Side-chain changes in a minibinder against the Coxiella ancillary SecYEG translocon subunit

The starting design is a 72-residue minibinder that lays its third and fourth helices across a mostly helical surface of its target, the ancillary SecYEG translocon subunit from Coxiella.

Target sequence: MTELLSDQEQIEMIKKWWRDYGRAIALAIVIGLLIGFGWRYWHRHQLEKTERASALYMQLQILASQNAWDKTKPLTDRLIKDYGKTPYAAMASFLNAKRAVEQNHLPLALDQLQWVMKNAIVSDLKQLARLRASRILLAENRPKAALNLLQTVDDQAYQPLVDEIKGDIYAAMGNRESAKQFYETAQQSMKAMGINDPYLTMKISQ

Starting design: SIFKKIMDDLDNKGDEILKKLLKEFEKVFEKLDEKDKIDFEGLLETLFNTDKPPKTEQIIFLRRLIEQMKKQ

Binder helix 3 runs from target Leu47 past Tyr88 to Phe94. Helix 4 covers target Leu128, Tyr158 and Leu161, with salt bridges alongside. All structures here are computed, and each effect comes from comparing predicted interfaces, not from measurement.

1. Problem: What does Ile60→Lys/Arg64→Phe do in helix 4? Solution: Predicted affinity falls sharply, so the start remains the running best. Binder Ile60 lies against target Tyr158, Leu161, Met193 and Ile195, while binder Arg64 pairs with target Asp124 and Asp155. The mutant cannot be placed reliably. Bringing charge to a hydrophobic patch and removing salt bridges could both contribute.

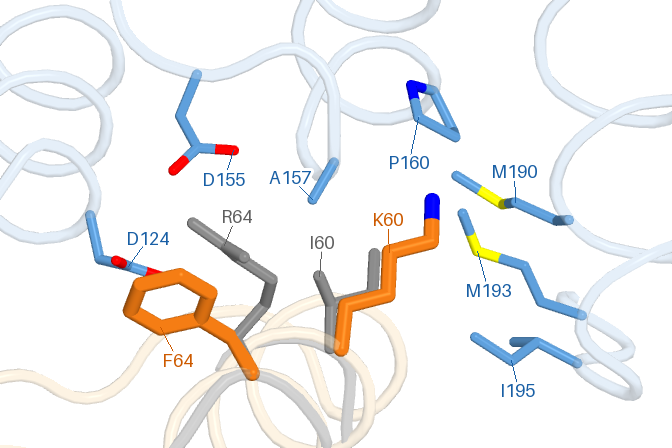
Ile60→Lys/Arg64→Phe overlaid on the earlier pose, with old side chains gray, new ones orange and target residues, including Asp124, Asp155 and Met193, blue. Throughout, dashed lines are the polar contacts of just the one model drawn; only those that persist from model to model count as bonds in the text.

2. Problem: How does Gly42→Phe fare in helix 3? Solution: It is predicted to be deleterious and is dropped. The glycine only grazes target Tyr88 and Met91. The ring reaches both, plus target Tyr57, but the binder shifts, and its Ile38 and Ile60 lose some packing. There is probably too little room here.

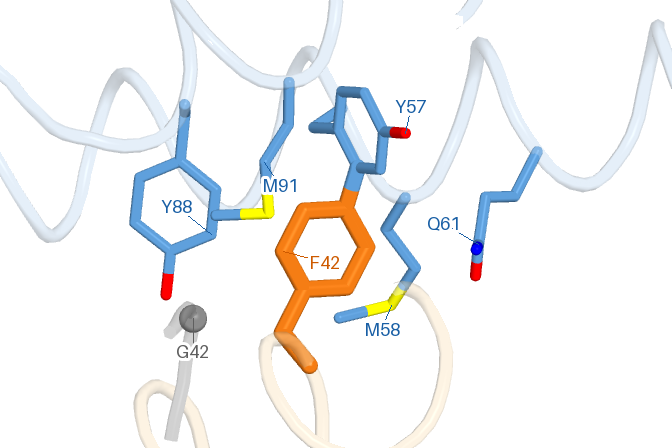
Gly42→Phe beside target Tyr57, Tyr88 and Met91.

3. Problem: What follows from Glu45→Phe/Thr46→Trp in helix 3? Solution: Predicted affinity rises greatly, and this mutant becomes the running best. Binder Phe45 rests on target Gln61, which the glutamate only brushes. The tryptophan keeps threonine's contacts with target Phe94 and Leu125 and adds Met91 and Leu128, while binder Thr50 gains a hydrogen bond to target Gln61. Fuller hydrophobic coverage likely helps, though neither mutation can be credited alone.

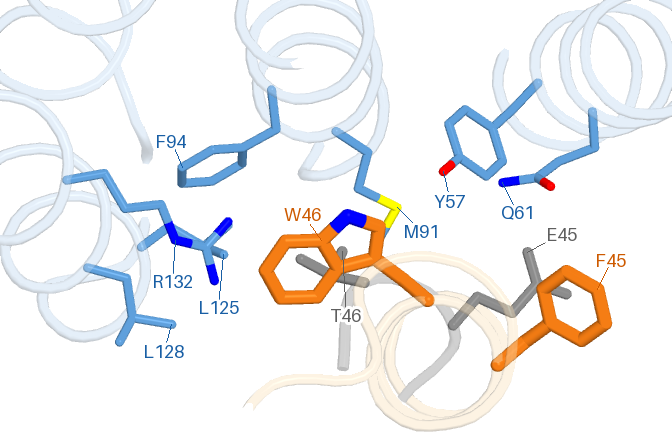
Glu45→Phe/Thr46→Trp with target Gln61, Met91, Phe94, Leu125 and Leu128.

4. Problem: What is the effect of Asn49→Ile, further along helix 3? Solution: It is predicted to stabilize the complex and is carried forward. Neither side chain holds a steady contact with the target, so the effect is presumably indirect. Binder Phe45 now also meets target Tyr57 and Met58, and binder Thr50 hydrogen-bonds to that tyrosine.

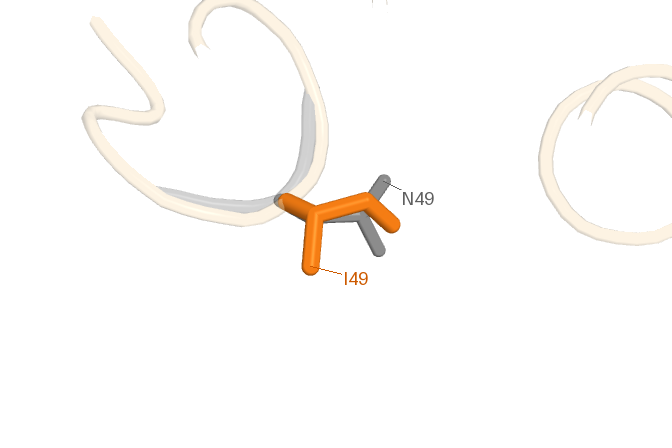
Asn49→Ile, with no target residue near enough to draw.

5. Problem: How does Trp46→Gln/Thr50→Ile in helix 3 compare? Solution: The pair is predicted to be neutral, and the running best stands. Glutamine gives up most of the tryptophan's packing but hydrogen-bonds to target Tyr57 and the Met91 backbone. Isoleucine trades threonine's hydrogen bonds for contact with target Trp69 and Leu95. Gains and losses may cancel.

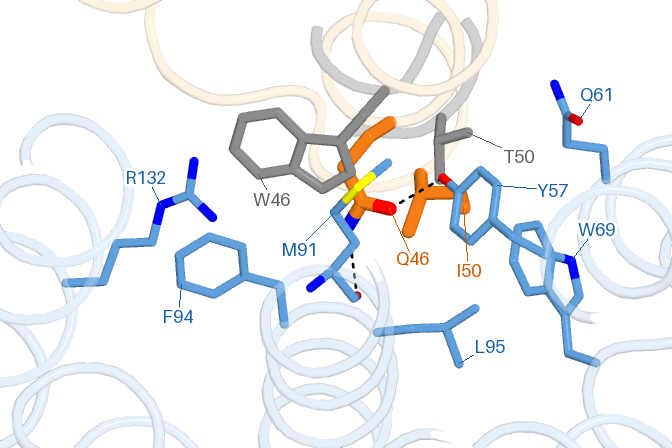
Trp46→Gln/Thr50→Ile among target Tyr57, Trp69, Met91 and Leu95.

6. Problem: What happens with Asp36→Asn in helix 3? Solution: Predicted affinity is about the same, and the mutation is not kept. Neither residue engages the target consistently, which may be why removing the charge matters little.

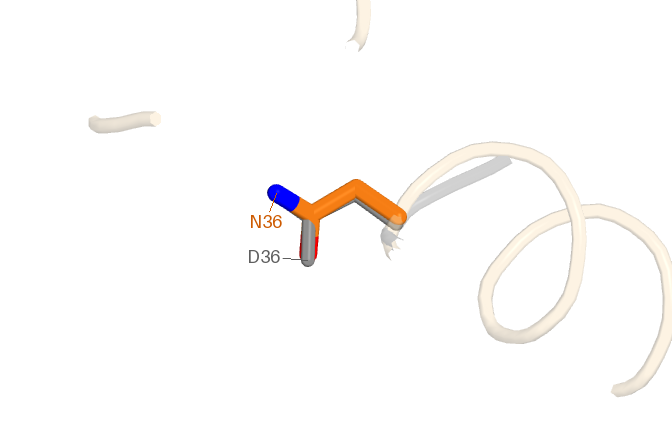
Asp36→Asn, with no target residue within drawing range.

7. Problem: What does Leu43→Met/Lys55→Arg do across helices 3 and 4? Solution: Predicted affinity is higher, making this the running best. Methionine keeps leucine's contact with target Pro87 and exchanges target Met91 and Leu125 for Val122. Binder position 55 has no lasting target partner before or after. Binder Thr50 and Asp51 gain backbone hydrogen bonds with target Lys98, a possible source of the benefit, but the mutations' separate shares are unknown.

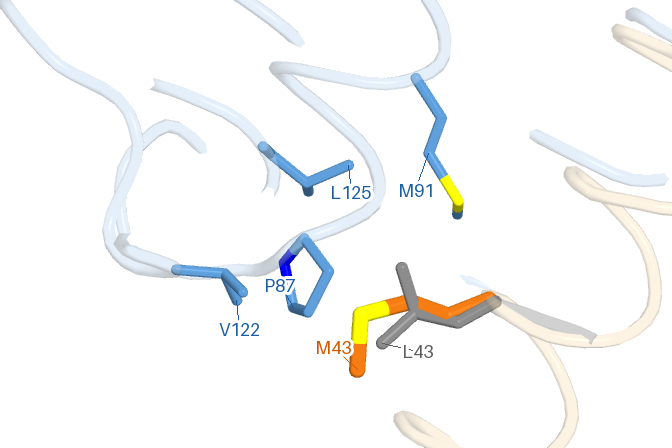
Leu43→Met near target Pro87, Met91, Val122 and Leu125.

8. Problem: How does Trp46→Glu fare in helix 3? Solution: It is predicted to destabilize the complex, so tryptophan stays. Of the ring's target partners, Met91, Phe94, Leu125 and Leu128, glutamate retains only Met91. It hydrogen-bonds to target Tyr57, but binder Phe45 and Thr50 lose hold of that residue. Unlike the earlier glutamine, it brings charge to a nonpolar surface and has no accompanying binder Ile50, and either difference could matter.

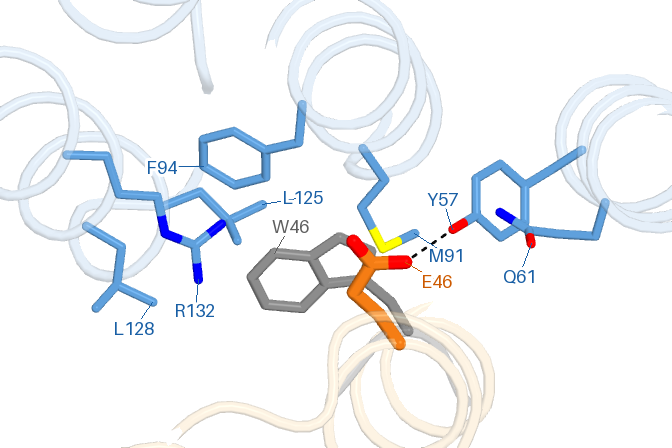
Trp46→Glu with target Tyr57, Met91, Phe94 and Leu128.

9. Problem: What comes of Ile60→Pro in helix 4? Solution: Predicted affinity falls, and isoleucine is retained. Proline still touches target Tyr158 and Met193 but misses Leu161, and the binder's hydrogen bonds to target Lys98 disappear. Lacking a backbone amide hydrogen, proline may also distort the helix.

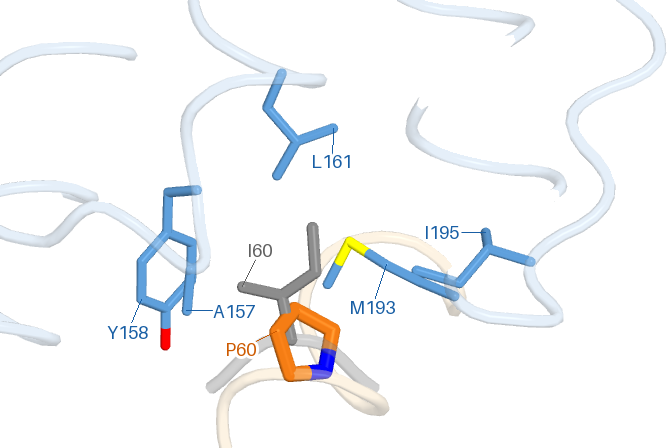
Ile60→Pro against target Tyr158, Leu161 and Met193.

10. Problem: How does Glu57→Trp/Phe61→Asn affect helix 4's grip? Solution: The pair is predicted to be deleterious and is set aside. Tryptophan spreads over more surface but forfeits glutamate's salt bridge to target Arg132. Asparagine hydrogen-bonds to target Asp124, replacing phenylalanine's packing against target Asp124, Leu125 and Leu128. The new contacts apparently fail to repay these losses.

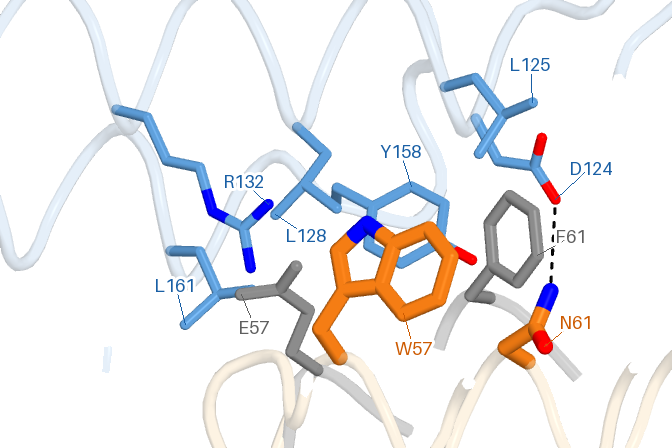
Glu57→Trp/Phe61→Asn with target Asp124, Leu125, Leu128 and Arg132.

11. Problem: What does Ile49→Thr change in helix 3? Solution: Predicted affinity holds roughly level, and the running best keeps isoleucine. That residue merely skims target Gln61, and threonine has no steady target partner. Both are beta-branched, unlike the original asparagine, so shape may matter more than hydrophobicity, though the contacts cannot settle this.

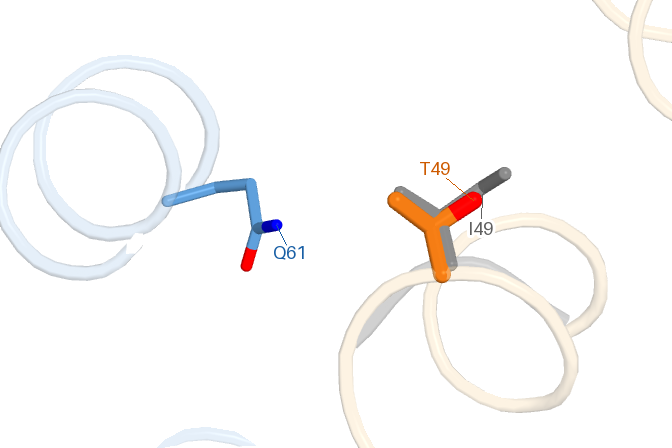
Ile49→Thr near target Gln61.

12. Problem: What is the result of Asp39→Glu/Gly42→Lys in helix 3? Solution: Predicted affinity is far lower, and both mutations are discarded. Binder residue 39 moves from target Pro87 to a hydrogen bond with target Tyr88. Where glycine makes scant contact, lysine meets target Ser54, Met58 and Tyr88, hydrogen-bonding to the serine. However, binder Glu34, Lys35 and Ile38 lose packing at target Leu47 and Thr50. As with phenylalanine, bulk at binder position 42 may displace the helix, although the glutamate could share responsibility.

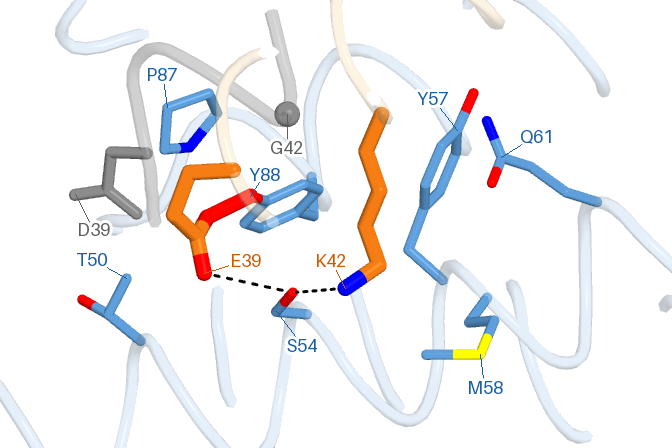
Asp39→Glu/Gly42→Lys beside target Ser54, Met58, Pro87 and Tyr88.

13. Problem: How does Lys35→Leu/Asp39→Leu in helix 3 compare? Solution: This mutant is predicted to destabilize the complex and is not adopted. Binder Leu35 adds target His43 and Leu47 to lysine's partners, and binder Leu39 touches target Thr50 as well as Pro87. Elsewhere, binder Ile38 loses packing with target Tyr88, and binder Thr50 loses its bond to target Lys98. These losses may outweigh the added hydrophobic contact.

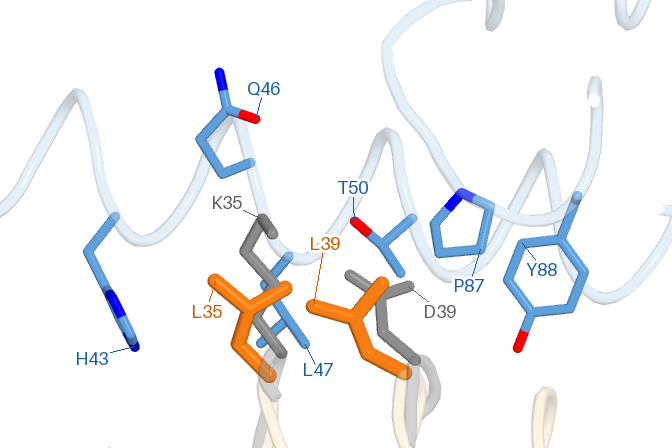
Lys35→Leu/Asp39→Leu with target His43, Leu47, Thr50 and Pro87.

14. Problem: What does Glu34→Leu/Pro53→Ala do in helix 3 and the following loop? Solution: Predicted affinity falls, leaving the running best unchanged. Leucine keeps the contact with target Leu47 and removes a like charge near target Glu51, while alanine, like proline, hardly reaches target Arg132. These local contacts do not explain the decline. Further away, the binder loses some packing with target Val122 and Leu161, perhaps through a looser loop.

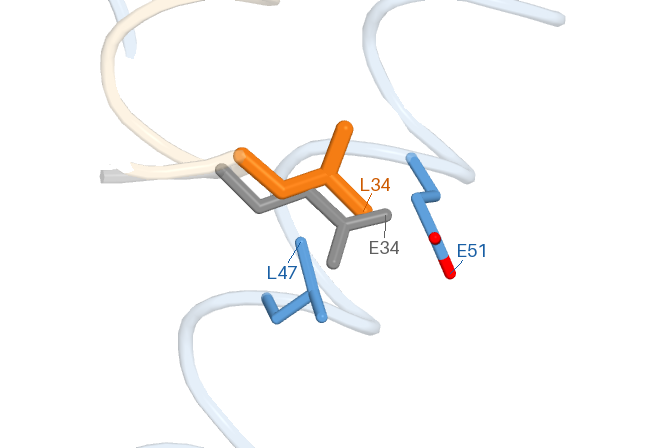
Glu34→Leu beside target Leu47 and Glu51.

15. Problem: What follows from Glu34→Ile/Arg64→Trp in helices 3 and 4? Solution: The pair is predicted to be strongly deleterious and is not kept. Isoleucine only brushes target Leu47, where glutamate packs. Tryptophan touches target Val122 and Asp124 and hydrogen-bonds to target Asp155, but arginine's salt bridges to the aspartates are gone. Their loss is a plausible cause, though no mutant changes binder Arg64 alone.

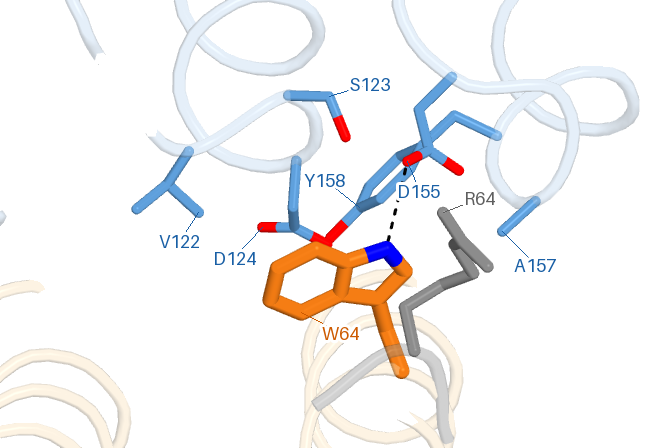
Arg64→Trp with target Val122, Asp124, Asp155 and Tyr158.

The best design overall is mutant 7, which carries Leu43→Met/Glu45→Phe/Thr46→Trp/Asn49→Ile/Lys55→Arg. Its interface is confidently modelled, and its predicted affinity is far higher than the start's.

Final design: SIFKKIMDDLDNKGDEILKKLLKEFEKVFEKLDEKDKIDFEGMLFWLFITDKPPRTEQIIFLRRLIEQMKKQ

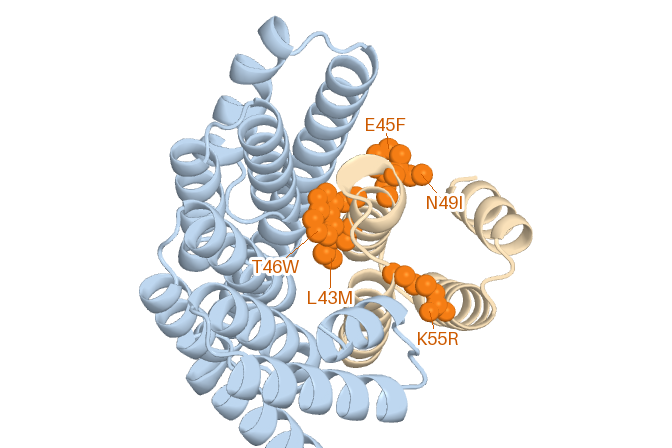
The whole final complex, with the target pale blue, the binder pale orange and side chains that differ from the start as orange spheres.

On binder helix 3, the predictions favor the aromatic pair Phe45 and Trp46, the first against target Tyr57, Met58 and Gln61, the second over target Met91, Phe94, Leu125 and Leu128. They also favor a binder with tiny Gly42, isoleucine or threonine at 49, and Met43 together with Arg55. Binder Thr50 and Asp51 supply polar links to target Tyr57, Gln61, Lys98 and Arg132.

On helix 4, they favor hydrophobic Ile60 and Phe61 flanked by complementary charges, with binder Glu57 facing target Arg132 and binder Arg64 facing target Asp124 and Asp155. They weigh against binders with bulk at 42, glutamate at 46, proline at 60 or leucines at both 35 and 39, and against combinations that put charge at 60 or remove those salt bridges. Extra contact at one position often fails to raise predicted affinity when contacts elsewhere are lost.